The target was the PadR family transcriptional regulator from Brochothrix thermosphacta.

Target sequence: MESELKISSQMLKGILEGCILIVISRETVYGYEMNKKLQAFGFSPLSEGTIYPLLLKLQNKGLIESEQRLSPDGPKRKYFSLSDTGQVECERFIQQWRILRHSVDQLIEGGGSCDEGTNS

Starting minibinder, 76 residues: GYSRKQIENDADLLIDFAIDDAFAKKISNKEYEKLKNKLLNGDASLVKKVIAKIKDKKIRETRLEGVREILEKLNQ

The predicted pose of the binder on its target:
């Protein structure tokens, strides 16, 4: 009966790249586990095929770098860390997000709450 | 064009996802390198066999698209 509100794919598209950079800035990450890492922070499960193209794009832009880690029982796996440029972009995203969040919150408050608070 | 290193990085990412989509277990480093070397030489037959084991049709299609993109880059 209840419908859960989901953030549109259009809105997520611009945010997910930055979020992936933030995850990788905090720990070296095996790319296949990125969806699980994001879900730990409250993201809904992403649609199939969403993470792979984003990681490919970030890698091709030179924002993330890889290292292979040895495994006693299996293949080396490619783990990601931020490049120097990726660190700059990650910090830029965080600042841009904070500005955007503040601006949107002001519009919401001013459009609804301020009318009642200013009629005196 | 694309550098050889960029194409190799793309191949690693594709193969990592395809193996984990298809299996719950690791493959040996020798098997991994065989998949990678064949793909980088334009022979996608082995990686396509791995992709064929993926149960989800949309994931299979996405991985096959990734193979096609790598093969296209190798031709540039």
């Amino acid at each position: 009966m209840e419908s859960e509100l989901k953030i549109s794919s259009q809105m997520l598209k611009g945010i997910l790249e930055g979020c992936i950079l933030i995850v990788i800035s905090r720990e070296t990450v095996y790319g296949y586990e990125m969806n699980k890492k994001l879900q730990a922070f409250g993201f809904s499960p992403l649609s199939e095929g969403t993470i792979y193209p984003l990681l490919l794009k970030l890698q091709n832009k030179g924002l993330i770098e890889s290292e292979q880690r040895l495994s006693p029982d299996g293949p080396k796996r490619k783990y990601f860390s931020l490049s120097d440029t990726g660190q700059v972009e990650c910090e830029r995203f965080i600042q841009q997000w904070r500005i955007l969040r503040h601006s949107v919150d002001q519009l919401i408050e001013g459009g609804g709450s301020c009318d009642e608070g200013t009629n005196s | 064009g694309y550098s050889r290193k960029q194409i190799e990085n793309d191949a690693d990412l594709l193969i990592d996802f395809a193996i984990d989509d298809a299996f719950a277990k690791k493959i040996s480093n020798k098997e991994y390198e065989k998949l990678k070397n064949k793909l980088l030489n334009g022979d996608a037959s082995l990686v396509k066999k791995v992709i064929a084991k993926i149960k989800d049709k949309k994931i299979r299609e996405t991985r096959l698209e990734g193979v096609r993109e790598i093969l296209e880059k190798l031709n540039q």

All structures and binding outcomes described here were computational predictions, and none was measured experimentally.

The first design carried D10S and D21F in binder helix 1 and was predicted to bind far more loosely than its parent, the starting sequence. D10 had rested against target L56 and hydrogen-bonded to target Q59, while D21 had hydrogen-bonded to target Y32. No reliable complex emerged, so the effects of the two mutations could not be separated. The parent was kept.

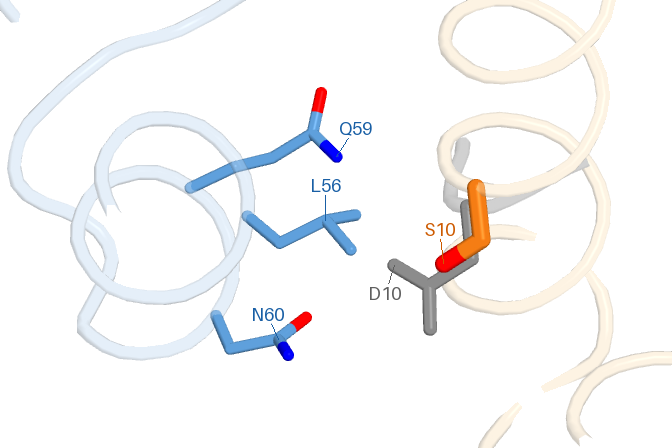
D10S beside target L56, Q59 and N60, with the old side chain in gray, the new one in orange and target residues in blue. Only one of the repeated predictions is pictured each time, with dashes for its possible hydrogen bonds; the text follows the consensus of the predictions, so the two can differ.

The D10H, N29S, K58R variant was built from the parent and was modelled as neither stronger nor weaker. H10 stayed against target L56 and hydrogen-bonded to target Y52 instead of Q59. In helix 2, S29 still touched target P75 but lost the bond to the target K76 backbone, and in helix 4, R58 gave up the contact with target E48. The lost interactions appeared dispensable or offset, and the parent remained.

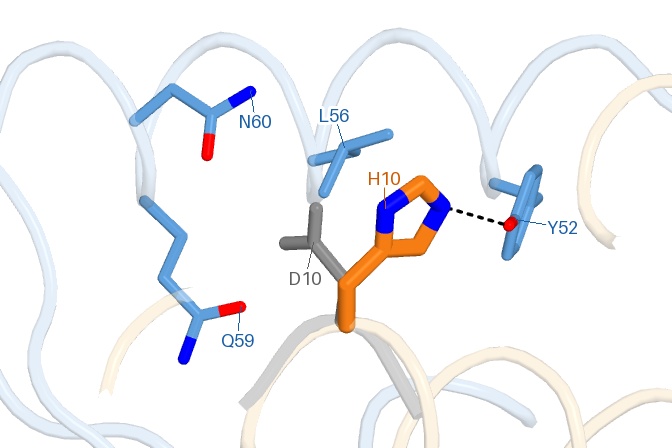
D10H near target Y52, L56, Q59 and N60.

The E8D, G66I variant was expected to bind far less avidly than the parent and was dropped. E8 in helix 1 had made no lasting target contact, and G66 in helix 4 had only grazed target Y52. The variant could not be placed with confidence, which these contacts did not explain, although a branched side chain may not fit where glycine sat.

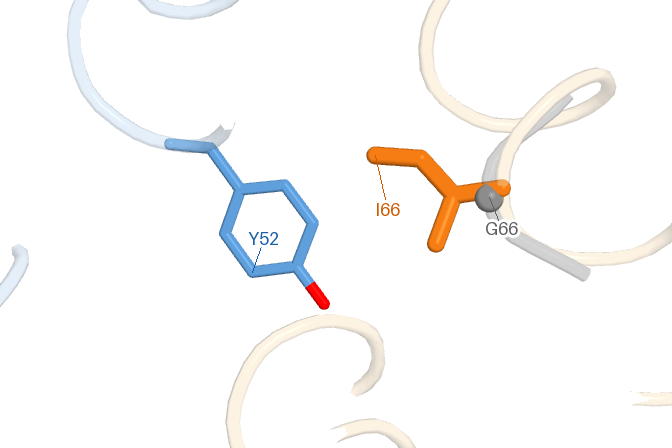
G66I next to target Y52.

Incorporating L14H and D21N was predicted to reduce affinity sharply, and neither was retained. Along helix 1, L14 had packed against target Y52 and D21 had hydrogen-bonded to target Y32. No dependable binding mode was found. Polar histidine may have covered the tyrosine ring less well than leucine, but its effect was not isolated.

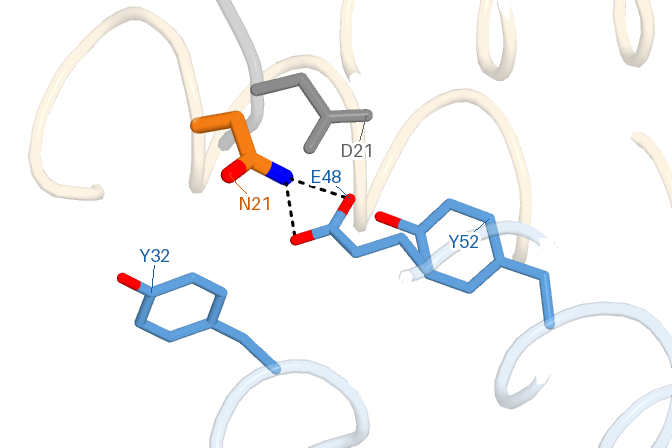
D21N with target Y32, E48 and Y52.

Two conservative mutations in binder helix 1, D16N and D20E, strengthened predicted binding. N16 kept the contact with target Y30 and the hydrogen bond to the target K78 backbone, and added a bond to the K76 backbone and packing against R77. Unlike aspartate, an amide can donate hydrogen bonds as well as accept them, which plausibly suited this exposed main chain. E20 preserved the interactions of D20 with target Y30, Y32 and R77. This design became the parent.

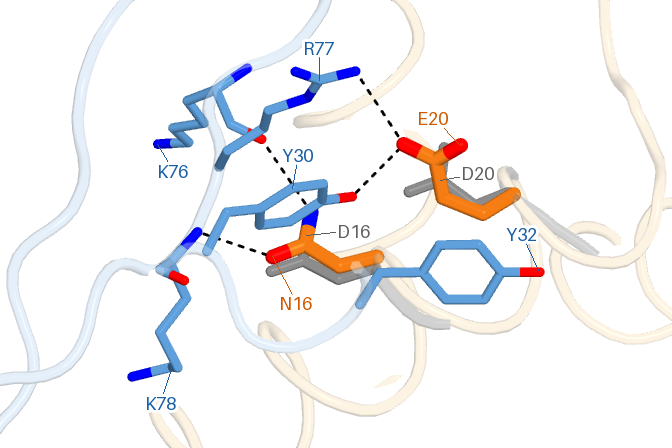
D16N and D20E among target Y30, Y32, K76, R77 and K78.

The next design evaluated N9D, I19L and K34E, and was computed to bind about as tightly as the parent. In helix 1, D9 turned a hydrogen bond with target K78 into a salt bridge. L19 newly reached target P75, but binder N29 lost its own contact with that proline, and position 34 in helix 2 stayed off the interface. The changes may have offset one another, and none was kept.

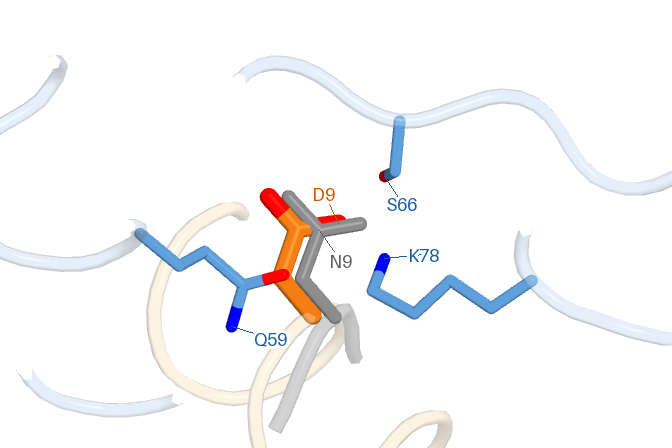
N9D beside target Q59, S66 and K78.

The N9D, N16F, N29D variant, built from the same parent, was the weaker binder in the prediction and was discarded. It adopted a different pose, with D9 against target S9, F16 against target K13 and D29 without a stable partner. Phenylalanine cannot reproduce the side-chain hydrogen bonds from N16 to the backbone of target K76 and K78, a possible reason for the move.

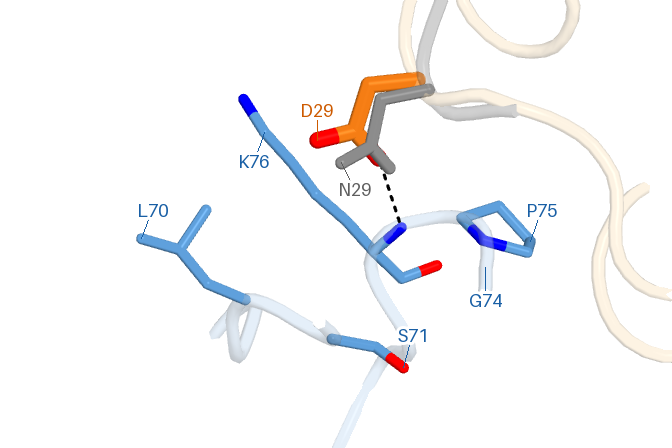
N29D with target L70, S71, G74, P75 and K76.



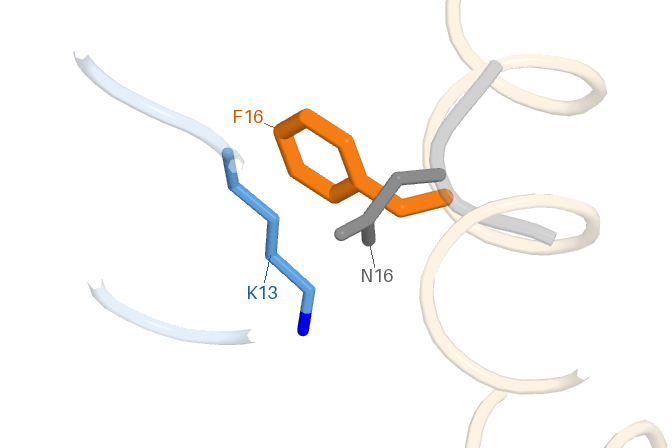
N16F near target K13, with the old binder laid onto the new pose.

Just before that design, the N29D, I59V variant had been made from the same parent. It was expected to bind far less avidly and was also discarded. N29 had packed against target P75 and hydrogen-bonded to the target K76 backbone, whereas D29 only packed against K76, and binder Y32 and E33 lost their contacts with that lysine. V59 in helix 4 lay against target E48, which I59 had scarcely reached. Helix 2 seemed to have loosened its hold, though neither mutation alone could be blamed.

Incorporating D12N and Y32W was predicted to lower affinity greatly, and the parent stood. D12 had hydrogen-bonded to target Q68 and lain against target K78, while binder Y32 in helix 2 had packed against target P75 and K76. The variant gave no trustworthy pose. Lost charge near K78 or an indole too large for the target loop could each have contributed.

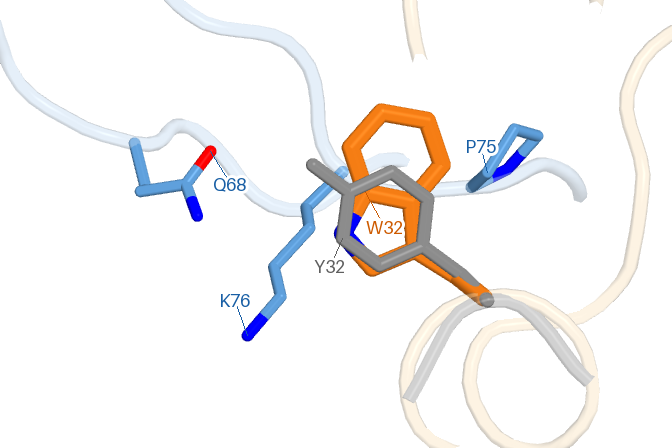
Binder Y32W near target Q68, P75 and K76, with the variant laid onto the parent's pose.

A loop mutation, D43G, together with R63I in helix 4, greatly weakened modelled binding and was not adopted. D43 had no persistent target contact, and R63 had merely brushed target E48 and Y52. These sparse contacts did not account for the absence of a well-defined complex, and an effect on the binder's own fold remained possible.

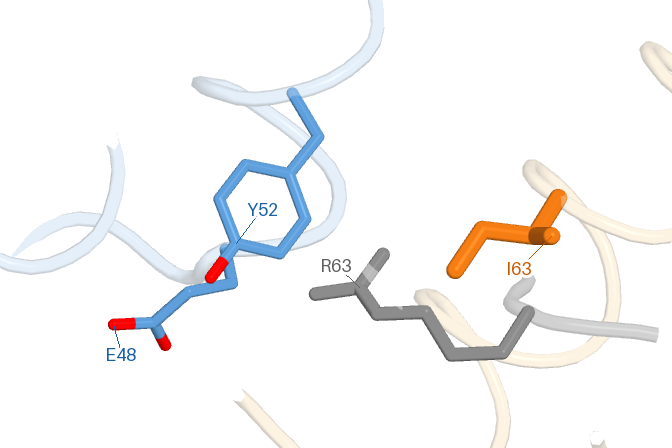
R63I beside target E48 and Y52.

With D21S, N29D and R63F under evaluation, the resulting binder was predicted to be tighter than the parent. F63 packed against target E48 and Y52, which arginine had hardly reached, and neighboring T62 gained a contact with target P53. D29 held the same contacts as N29, S21 gave up the hydrogen bond to target Y32, and N16 lost its bonds to the target backbone. Better packing by helix 4 was a plausible source of the gain, though it was not isolated. All three mutations passed into the new parent.

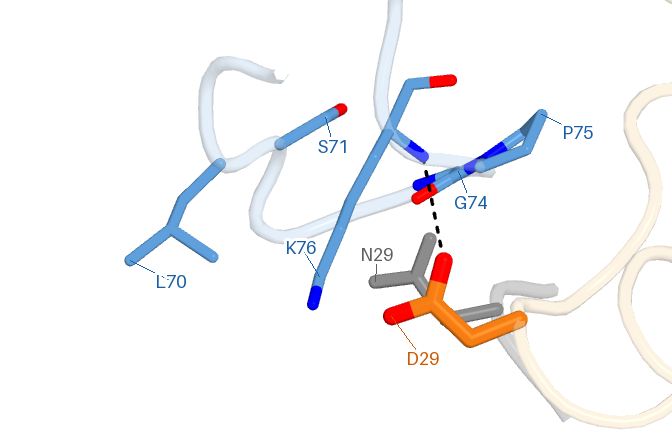
N29D alongside target G74, P75 and K76.

The L13A, F17V, F63W variant was built from this parent and was modelled as much the weaker binder, with no reliable pose. L13 had packed against target Y52, L55, L56 and F80, and F17 against target G31, Y32, E48, I51, Y52 and L55. Shortening both probably hollowed out the hydrophobic center of the interface, obscuring any effect of tryptophan beside target E48 and Y52. The parent was retained.

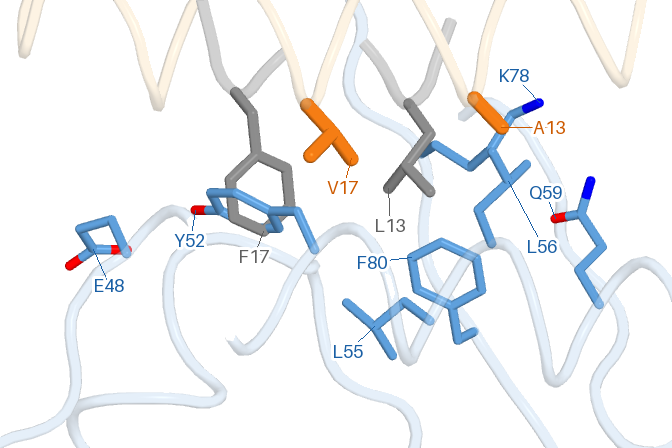
F17V and L13A facing target E48, Y52, L55, L56 and F80.

The D29V, T62F variant was predicted to bind much less avidly than the parent and was set aside. Valine could not supply a side-chain hydrogen bond to the target K76 backbone as D29 had. T62 had fitted against target G49 and P53, where a phenyl ring may have been too bulky. Without a convincing complex, both explanations remained tentative.

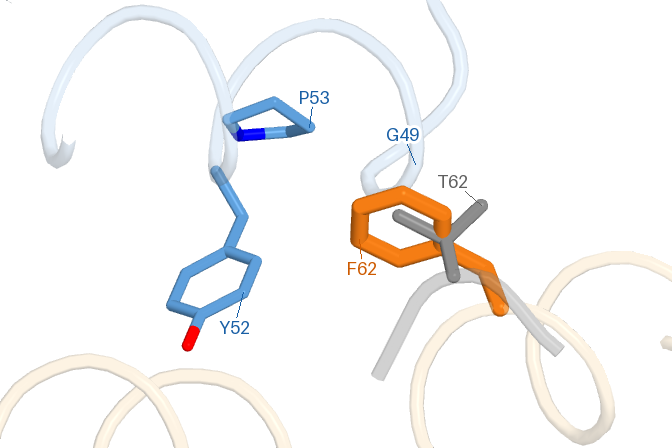
T62F near target G49, Y52 and P53.

Incorporating N9D, D12T and N37D boosted predicted affinity, and this design became the parent. The salt bridge to target K78 moved from position 12 to D9, while T12 hydrogen-bonded to that lysine and packed against target Q68. L13 also reached K78, and N16 regained its bonds to the backbone of target K76 and K78. D37 in helix 2 made no steady contact. Because N9D had appeared earlier without a gain, the benefit may have depended on the combined arrangement around K78.

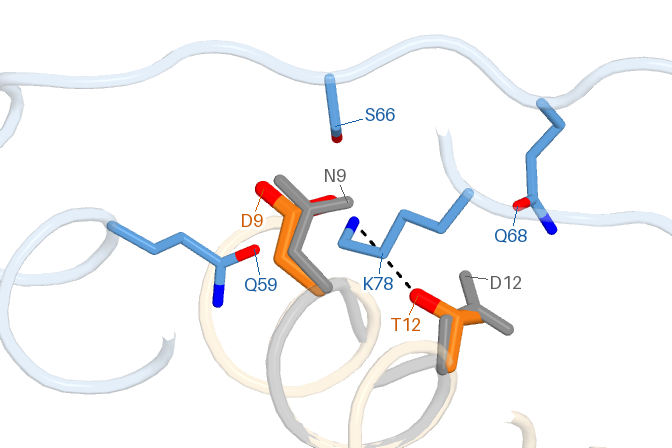
N9D and D12T with target Q59, S66, Q68 and K78.

Three mutations across helices 1 and 4, N16Q, T62E and F63I, severely weakened computed binding and left the pose uncertain. The longer glutamine may have been out of register with the target backbone that N16 bonded to. E62 put a charge where threonine had met target G49 and P53, and I63 removed the ring that had lain against target E48 and Y52. None was carried forward.

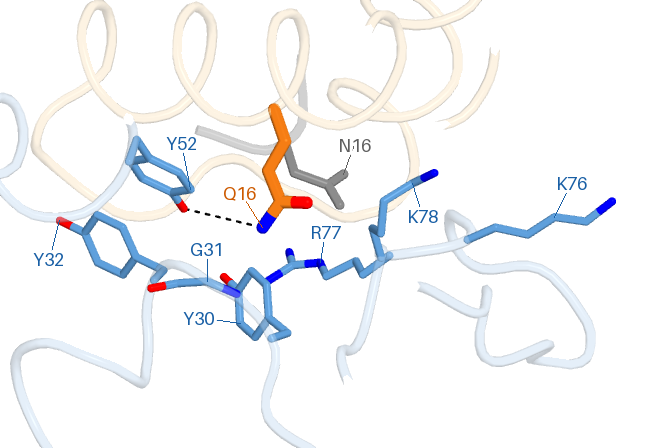
N16Q near target Y30, K76, R77 and K78.

The design combining D9N, L13H and E20R was predicted to be a far looser binder than the parent and was rejected. It removed the acidic partners of target K78 and R77 and placed a polar ring where leucine had met target Y52, L55, L56 and F80. No credible pose was obtained. Since earlier parents had carried N9, burial of histidine or repulsion between R20 and target R77 seemed the likelier causes.

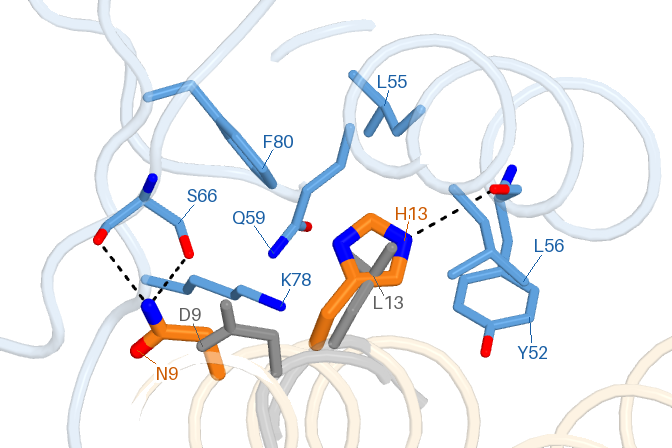
L13H and D9N among target Y52, L55, L56, K78 and F80.

The D10Y, F17V, E20D variant was derived from the parent and was by far the weaker binder in the model, so the parent was kept. D10 had contacted target L56 and Q59, and E20 had engaged target Y30, Y32 and R77. Histidine at position 10 and aspartate at 20 had both been accommodated before. Suspicion therefore fell on loss of the F17 ring between target Y32 and Y52, as both designs with F17V lacked a reliable pose, although it was never tested alone.

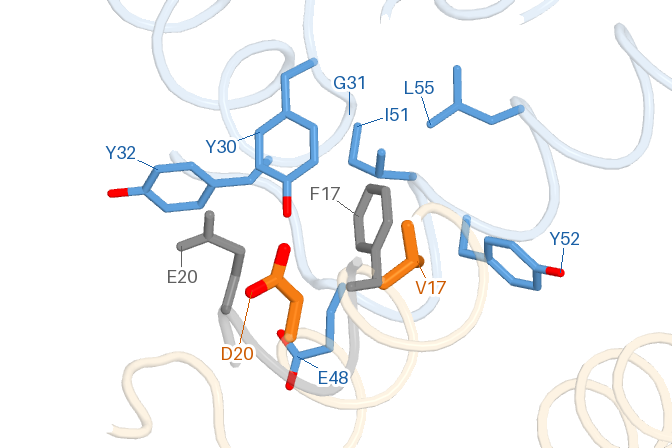
F17V and E20D facing target Y30, Y32, I51, Y52 and L55.

The S21K, T62Y variant was expected to bind far less avidly than the parent and was not kept. S21 had made only glancing contact with target Y32 and E48, and T62 had sat against target G49 and P53. As with the design containing T62F, the binder could not be confidently positioned. This suggested little room for an aromatic ring at position 62, though the long lysine may also have interfered.

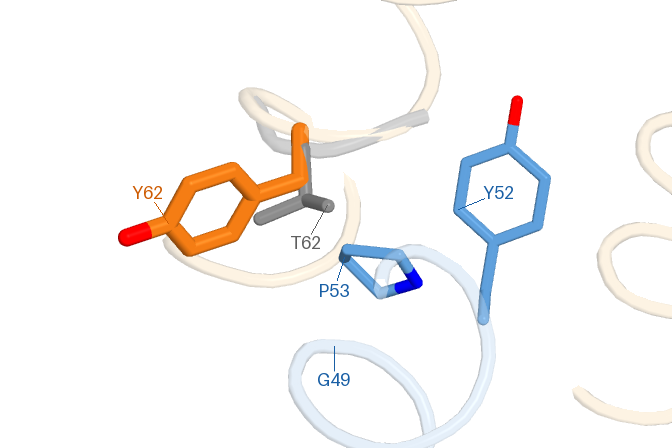
T62Y near target G49, Y52 and P53, with the variant laid onto the parent's pose.

Incorporating T12E and L13M left predicted affinity essentially unaltered. E12 stayed against target Q68 and formed a salt bridge with target K78 in place of a hydrogen bond. M13 covered the same hydrophobic patch as leucine, touching target Q59 rather than K78. Elsewhere, binder I27 lost contact with target P75 and binder F63 with target E48. Both new side chains appeared to be workable substitutes, and the parent was retained.

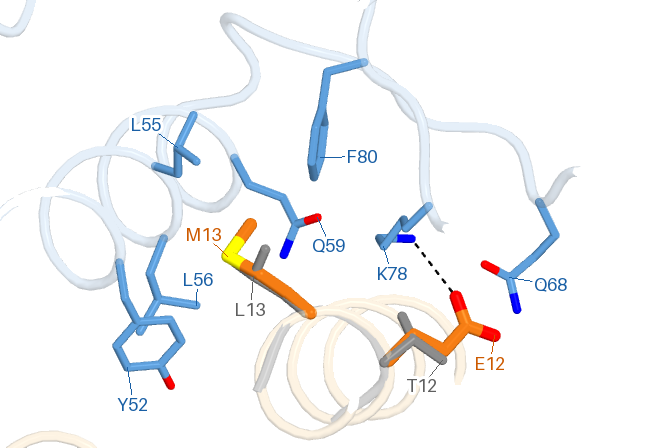
L13M and T12E with target Y52, L55, L56, Q68, K78 and F80.

The best design overall carried N9D, D12T, D16N, D20E, D21S, N29D, N37D and R63F. It had a confidently modelled interface and was predicted to bind far better than the starting minibinder.

Final sequence: GYSRKQIEDDATLLINFAIESAFAKKISDKEYEKLKDKLLNGDASLVKKVIAKIKDKKIRETFLEGVREILEKLNQ

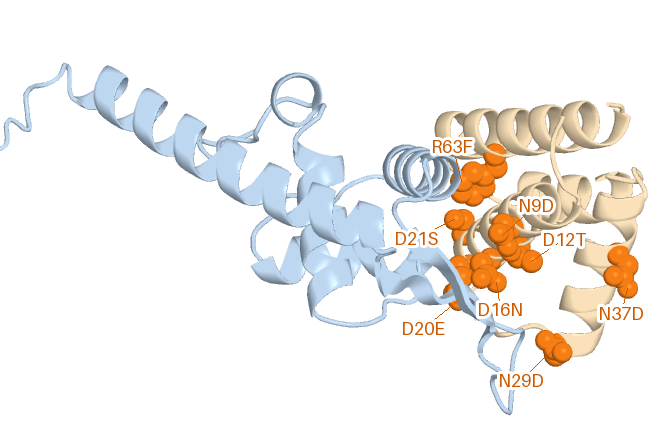
The whole final complex, with the target in pale blue, the binder in pale orange and side chains that differ from the start as orange spheres.

The predictions favored a hydrophobic center on binder helix 1: leucine or methionine at 13 against target Y52, L55, L56 and F80, leucine at 14 against target Y52, and phenylalanine at 17 between target Y32 and Y52. Around it, they favored polar groups matched to the target's basic strand. These were an acid at 9 and threonine or glutamate at 12 for target K78, asparagine at 16 for the backbone of target K76 and K78, and glutamate at 20 for target Y30 and R77.

On one flank, binder K26, I27, D29, Y32 and E33 held the target loop from D73 to K76, with the acids paired to K76. On the other, the preferred arrangement was a small threonine at 62 against target G49 and P53, and phenylalanine at 63 against target E48 and Y52. The predictions disfavored designs with smaller or polar residues in the hydrophobic center, larger residues at 16 or 62, isoleucine at 63, or a positive charge at 20. Because every design changed several residues together, these preferences for individual positions remained inferences.